# A nanobody at a charged helical face of a CENP-V/GFA protein

A surface rich in arginine, lysine and glutamate poses a particular chemical problem. These side chains are flexible and well hydrated, so a binder must repay the water it displaces, either by pairing with their charged tips or by covering their nonpolar stems. The site studied here, on a CENP-V/GFA domain-containing protein from Pseudomonadota, mixed such residues with leucine and alanine along a helix and its neighboring loops. All structures were models, and all effects on binding were predicted by scoring them rather than measured.

Target: MDEIFEGSCFCGRIHYRMRGRPMFIHCCHCTDCQQQTGGAFAINALIEAERVVIVKGEPVAVTMATDSGHPHDIYRCPQCQTALWSDYGRRRGMFFIRVSTLNRRAEFKPDVHIFTRSKVPWVRLPDDADVFEEYYSTKALWPPESLARREAARLKAGAER

Starting nanobody: QVQLQESGGGLVQAGGSLRLSCAASGRTFSIDSLAWFRQTPGKEREFVAAIILGLGKTLYADSVKGRLTISRGNAKNTVSLQMNVLKPDDTAVYYCAAFRSYDDDYEFYWGQGTQVTVSS

Predicted complex (target, then binder):
């Protein structure tokens, strides 16, 4: 029923599968994403954690403190250090998949561009892109089915907070 | 801010049925979902069922699908859990919960709980 998308780290030691399509896709232009990835931006696909299955290897969580006080876990290959996804601490139940690690990465166009106030100036965005200098209201912008998926993930995960 | 009162718990034989009710009061206009959780001693609370109020969508844990049904009551801010074909493993304290969803966080408000005991 659900389509399966394969992903891996650079060296091939970690393989994972993403079951189904993401709830929403961000292209984040913040300076933290630039430093953490070594690129001009990071593209994150938001999906239920239960839809992400490791099929080879063992990624290691690297915990980062955040200004909000909620921890940010970046799951990386311990050999090549490729970041595969992020888990934002107490909001269990959702992963932020690094789209660049998916084999079919070109099919996952960002729904929005965020934190564009720190976008590098030589990167040009599509004319029809939804662009936000900082962040946006998810209740205002997400499709109803994506909001329902997020709510279900939060409900199922909430007992462990 | 939100108060929840469960009722309808009790003792029932395996294979039997029970109906739980929950009434929410206080600042209920901001609640996104009403839910049922359950807990046995020494374990974490586990999700059972929820209704997402804006869409009317119901959700169930895999362990209870086909046996339990969550529905809105006719009274304002009321939810019910119809429990059929009960098993001894369903024995637990059942909690009603109100759920508020924000863009970057969420909160639960909990009732006092009602005991359900399923005898073999």
């Amino acid at each position: 029923m659900d389509e399966i998308f394969e992903g891996s780290c650079f060296c091939g030691r970690i393989h994972y599968r993403m079951r189904g399509r993401p709830m929403f896709i961000h292209c984040c232009h913040c300076t933290d994403c630039q430093q953490q990835t070594g690129g001009a931006f990071a593209i994150n696909a938001l999906i239920e954690a239960e839809r992400v299955v490791i099929v080879k290897g063992e990624p290691v969580a690297v915990t980062m403190a955040t200004d909000s006080g909620h921890p940010h876990d970046i799951y990386r290959c311990p050999q090549c250090q490729t970041a595969l996804w992020s888990d934002y601490g107490r909001r269990r139940g959702m992963f932020f998949i690094r789209v660049s690690t998916l084999n079919r990465r070109a099919e996952f166009k960002p729904d929005v561009h965020i934190f564009t106030r720190s976008k590098v100036p030589w990167v040009r965005l599509p004319d029809d892109a939804d662009v936000f200098e900082e962040y946006y209201s998810t209740k205002a912008l997400w499709p109803p089915e994506s909001l329902a998926r997020r709510e279900a993930a939060r409900l199922k995960a909430g007992a462990e907070r | 801010q939100v108060q929840l009162q469960e009722s309808g718990g009790g003792l029932v034989q395996a294979g039997g049925s029970l109906r739980l009710s929950c009434a929410a009061s206080g600042r209920t206009f901001s609640i996104d979902s009403l839910a049922w959780f359950r807990q046995t001693p020494g374990k974490e609370r586990e999700f059972v069922a929820a209704i997402i109020l804006g869409l009317g969508k119901t959700l169930y844990a895999d362990s209870v699908k086909g046996r339990l049904t969550i529905s809105r009551g006719n009274a304002k801010n009321t939810v019910s859990l119809q429990m059929n074909v009960l098993k001894p493993d369903d024995t637990a304290v059942y909690y009603c919960a109100a759920f508020r969803s924000y863009d970057d966080d969420y909160e639960f408000y909990w009732g006092q709980g009602t005991q359900v005991t399923v005898s073999s």

Numbering runs sequentially along each chain, not by an antibody scheme. At the start, the nanobody's framework, CDR2 and CDR3 gathered around target L155, while CDR3 also reached target T138 and R161. Each mutant was made from the best design so far and compared with it. Edited positions always belong to the binder.

## 1. I52L and D104H

In CDR2, I52 lay against target A148 and E151, while D104 in CDR3 only grazed target R91 and R154. The calculation favored the mutant, and both edits were kept. L52 retained the same partners, H104 settled against target Y135, and binder Y106 gained contact with target R92. The imidazole ring may have offered more useful surface than a loosely engaged carboxylate, although the leucine could also have contributed.

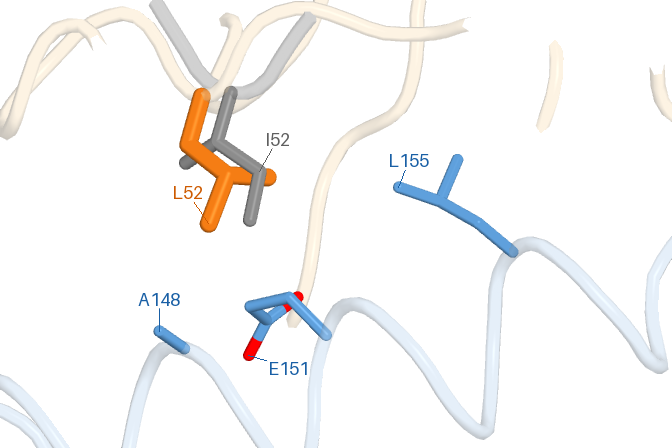
I52L beside target A148, E151 and L155, with the old side chain gray, the new one orange and target residues blue. Dashes in these pictures mark polar contacts in a single prediction; the text follows the consensus of the predictions, so the two can differ.

## 2. S101K and Y102W

In CDR3, S101 hydrogen-bonded to target E151 and R154, and the backbone of Y102 bonded to R154. Predicted affinity was far lower, and the edits were dropped. The mutant could not be placed reliably on the target. Lysine may have been repelled by the nearby arginines, or tryptophan may have distorted the loop.

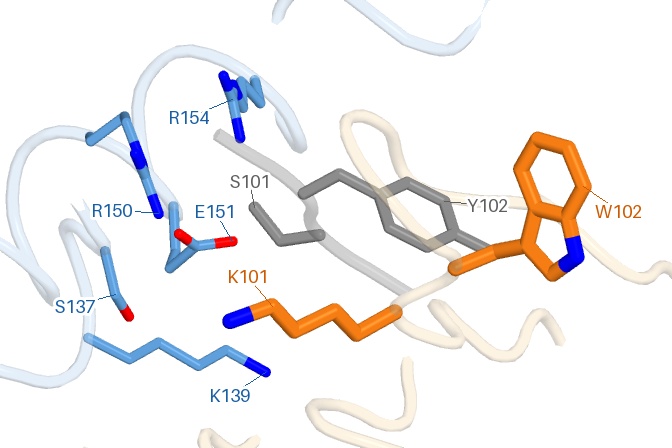
S101K and Y102W overlaid on the earlier pose, near target K139, R150, E151 and R154.

## 3. K57Y and Y106Q

K57 in CDR2 brushed target A148, and Y106 in CDR3 rested against target R92 and R154. This mutant was far inferior by the score and was set aside. Y57 met A148, and Q106 touched and hydrogen-bonded to R154 but missed R92. Binder L55 slid from target P144 to L147 and A148, and S101 gained a bond to target R150. The new hydrogen bonds perhaps could not replace a broad aromatic face, though the CDR2 rearrangement may also have been costly.

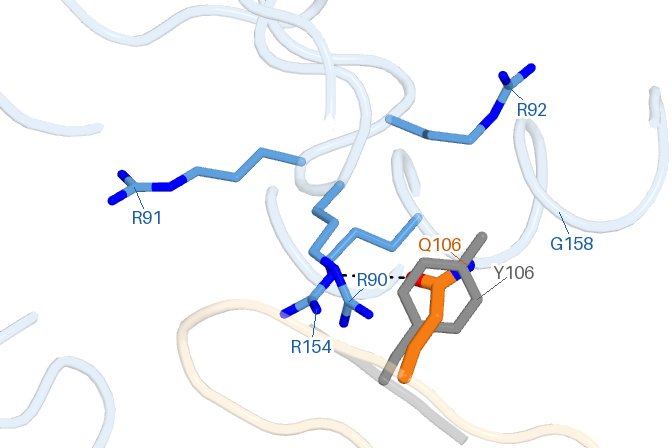
Y106Q among target R90, R91, R92, R154 and G158.

## 4. S101L and Y106F

S101 still bonded to target E151 and R154, with Y106 against R92 and R154. Predicted affinity was higher, making this the best design so far. L101 lay along target R150, E151 and R154, while F106 contacted R154 and R161 and bonded to R161 through its backbone. Binder H104 gained a hydrogen bond to target R91, although Y102 lost its backbone bond and F108 left target G158. Covering the stems of charged residues plausibly outweighed the lost polar contacts, but neither edit was tested alone.

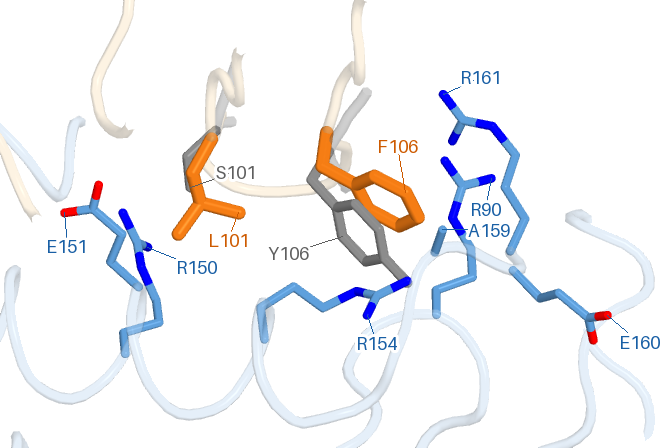
Y106F and S101L with target R150, E151, R154 and R161.

## 5. A50L and K57A

These CDR2 residues made only light contact, A50 with target L155 and K57 with target E145. The calculation strongly disfavored the pair, which was discarded. L50 reached target A148, E151 and A152, and A57 met P144, but the pose shifted and binder S33 lost its hydrogen bond to E151. The larger leucine may have wedged the nanobody out of register, and removing the lysine also took a positive charge away from E145.

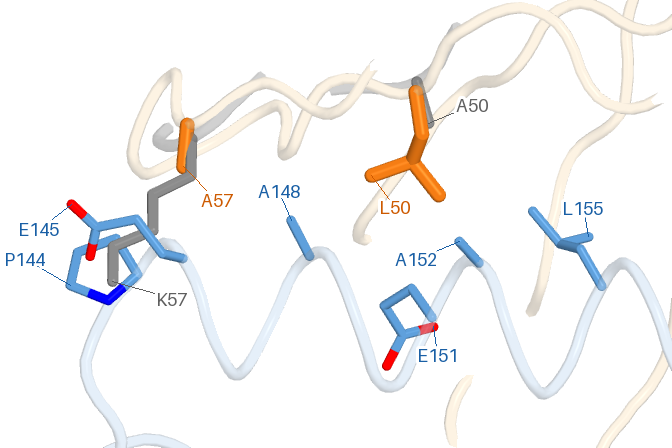
A50L and K57A near target P144, A148, E151 and A152, with the old binder overlaid on the mutant's pose.

## 6. D32N and A35I

In CDR1, D32 formed a salt bridge with target K139 while lying near the like charge of E151, and A35 just reached target L155. The mutant scored far below the best design so far and was not kept. No dependable binding geometry emerged. Losing the salt bridge may have cost more than relieving the repulsion gained, or isoleucine may have crowded a tight position.

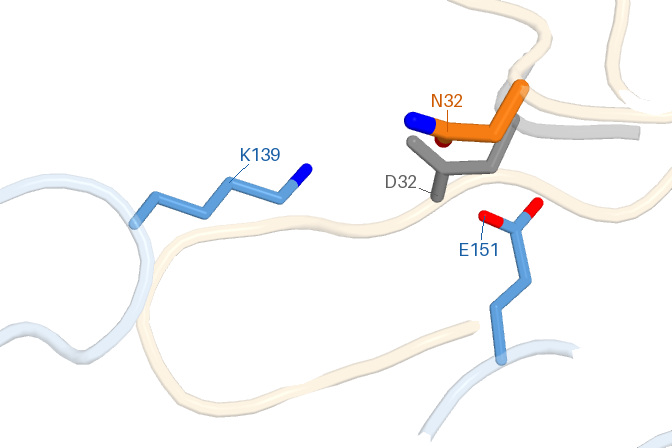
D32N overlaid on the earlier pose, with target K139 and E151.

## 7. K57I and D103S

K57 skimmed target E145. In CDR3, D103 hydrogen-bonded to both the side chain and backbone of target T138 and formed a salt bridge with R150. Predicted affinity fell sharply, so neither edit survived. The modelled placement was uncertain. Serine, shorter and neutral, probably could not reproduce the aspartate's network, although the lysine was lost at the same time.

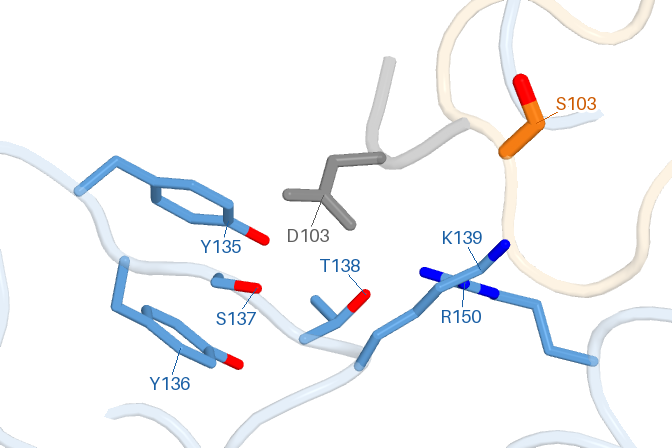
D103S overlaid on the earlier pose, near target T138, K139 and R150.

## 8. S33K and F99Y

S33 in CDR1 hydrogen-bonded to target E151, and F99 in CDR3 covered target E151, R154 and L155. The combination was heavily disfavored by the calculation and went no further. It yielded no trustworthy complex. Although lysine could in principle pair with E151, it may have lacked room, and tyrosine may have buried a hydroxyl without a partner.

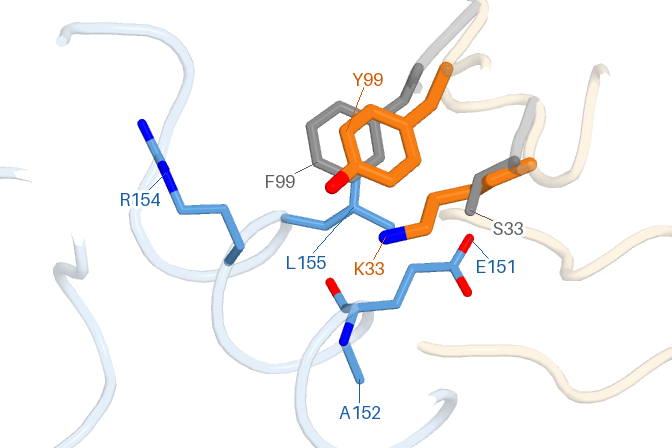
F99Y and S33K overlaid on the earlier pose, with target E151, A152, R154 and L155.

## 9. D103S and F106L

D103 engaged target T138 and R150, while F106 lay against target R154 and R161. By the score the mutant was markedly inferior, and it was abandoned. Its position on the target was unresolved. A second loss with D103S strengthened the suspicion that aspartate anchored the loop, but F106L also removed a flat ring suited to arginine.

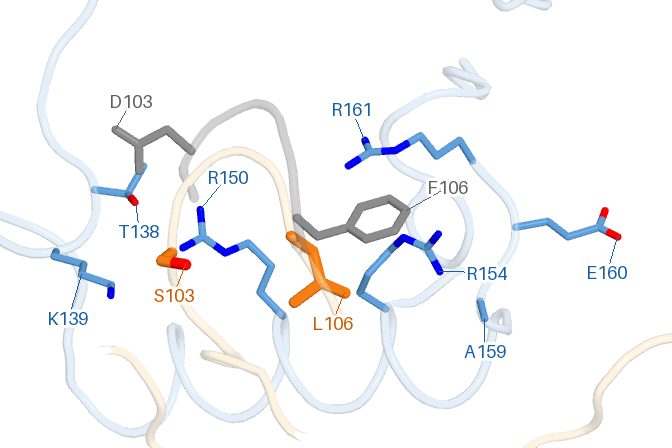
D103S and F106L overlaid on the earlier pose, near target T138, R150, R154 and R161.

## 10. S33A and G54R

S33 still bonded to target E151, whereas G54 in CDR2 had no consistent partner. The mutant was superior by the score, and both edits were carried forward. A33 gave up the hydrogen bond and lightly touched target L155. R54 formed a salt bridge with E151 and leaned on target L147, despite the nearby positive charge of K139, to which binder L101 gained a backbone hydrogen bond. Arginine seemed to take over as the glutamate's partner while adding nonpolar contact, though the two edits' shares remained unknown.

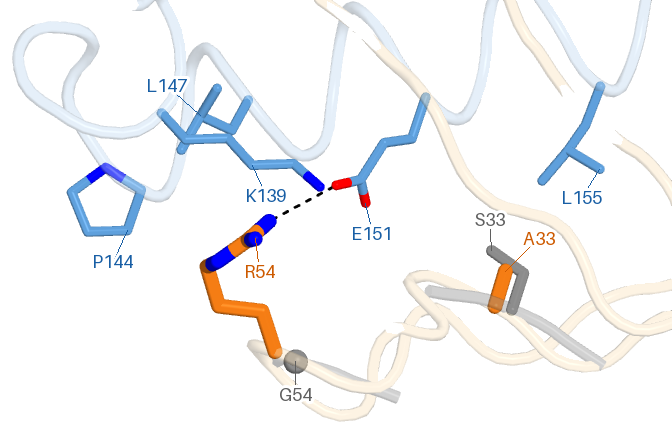
G54R and S33A with target K139, L147, E151 and L155.

## 11. L52V and E107W

L52 rested on target A148, and E107 in CDR3 was only marginally in contact with target R161. Predicted affinity was much lower, and the mutant was rejected. The nanobody adopted a different pose, with V52 grazing target F24 and W107 against target H70. A shortened contact at A148, or a bulky ring replacing an acid near R161, may have undermined the original arrangement.

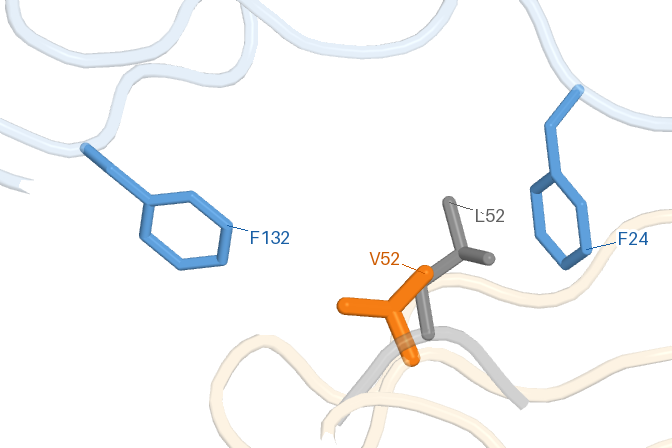
L52V near target F24 and F132, with the old binder overlaid on the mutant's pose.

## 12. F106L and E107I

F106 contacted target R154 and R161, and E107 sat at the fringe of R161. The calculation strongly disfavored these edits, so both were left behind. The model found no convincing placement. Leucine again may have been a poor substitute for an aromatic face, and isoleucine removed negative charge from a basic neighborhood.

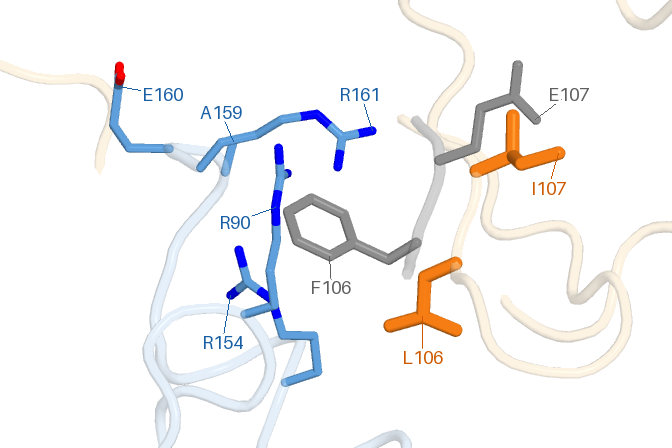
F106L and E107I overlaid on the earlier pose, near target R90, R154 and R161.

## 13. H104F and F108L

In CDR3, H104 hydrogen-bonded to target R91 and lay against Y135, while F108 covered target L155 and A159. The result was far inferior by the score and was not retained. No binding mode could be assigned with assurance. Phenylalanine cannot accept histidine's hydrogen bond, and leucine offers less surface than phenylalanine, so either change could have been responsible.

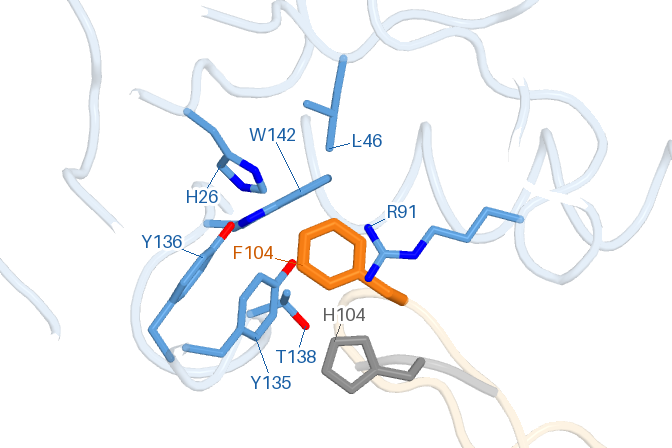
H104F overlaid on the earlier pose, near target R91, Y135, Y136 and T138.

## 14. A50G and D105E

A50 lightly touched target L155, and D105 in CDR3 formed salt bridges with target R90 and R161. Predicted affinity was lower, and the best design so far stood. G50 had no lasting contact, and E105 paired with R161 but not R90. Binder L59 gained contact with target K156, while D103 fitted less closely against T138. The longer acid may have been misplaced for bridging both arginines, and glycine may have left a small void.

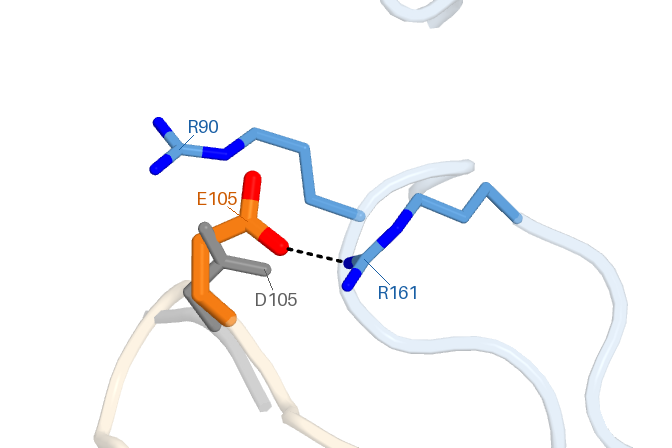
D105E with target R90 and R161.

## 15. R54H and F99Y

R54 paired with target E151 and touched L147, while F99 covered E151, R154 and L155. The mutant was disfavored by a wide margin in the calculation and was dropped. Its pose remained in doubt. Histidine, shorter and mostly neutral, probably could not maintain the salt bridge. F99Y had now appeared in two losing pairs, which cast suspicion on the hydroxyl without isolating it.

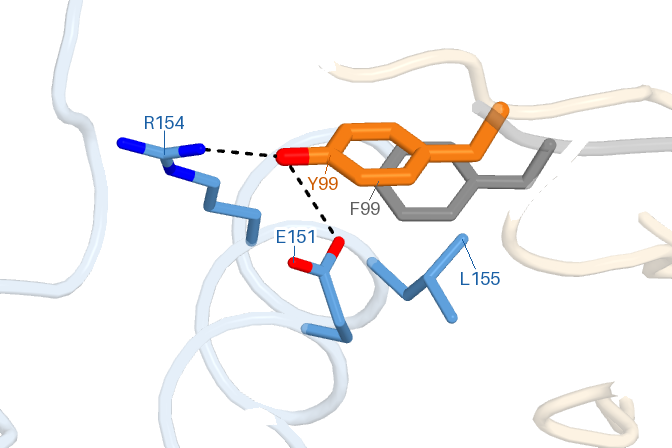
F99Y with target E151, R154 and L155.

## 16. D103F and F106N

D103 hydrogen-bonded to target T138, and F106 lay along target R154 and R161. Predicted affinity dropped steeply, and the edits were discarded. No credible complex was obtained. The pair put a nonpolar ring where hydrogen bonds had been and a small amide where a ring had been, probably mismatching both subsites.

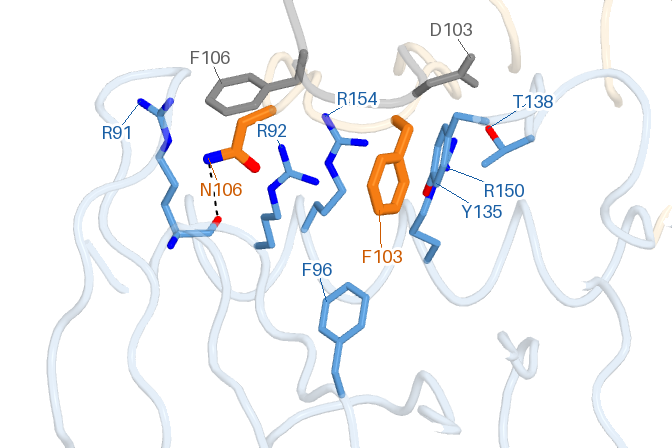
D103F and F106N with target R92, Y135, T138, R150 and R154.

## What the predictions favor at this site

The best design overall was mutant 10, carrying S33A, I52L, G54R, S101L, D104H and Y106F. Its predicted affinity was far higher than that of the start, and its interface was modelled with confidence.

Final nanobody: QVQLQESGGGLVQAGGSLRLSCAASGRTFSIDALAWFRQTPGKEREFVAAILLRLGKTLYADSVKGRLTISRGNAKNTVSLQMNVLKPDDTAVYYCAAFRLYDHDFEFYWGQGTQVTVSS

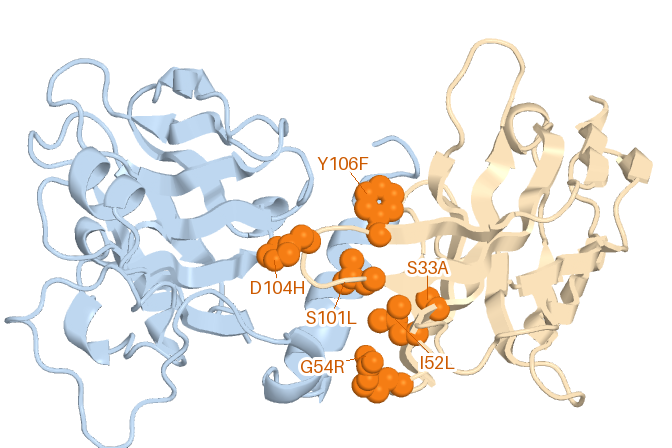
The final complex, with the target pale blue, the binder pale orange and the changed side chains as orange spheres.

The predictions favored nonpolar cover along the helix. Binder F47, F99 and F108 surrounded target L155, F37 and W110 met A159, and L52 and L59 covered A148 and A152. Leucine at binder position 101 and an aromatic ring at 106 suited the stems of the target's charged residues.

Around this core, they favored precisely placed polar groups. Binder D32 paired with target K139, R54 with E151, K57 with E145, and D105 with R90 and R161. Binder D103 hydrogen-bonded to target T138, and H104 bonded to R91 while touching Y135.

Because edits came in pairs, the cautions remain inferences. The predictions argued against bulk at binder positions 33, 35 and 50, lysine at 101, a hydroxyl on F99, loss of the ring at 106 or 108, and replacement of the polar anchors, even by close chemical relatives.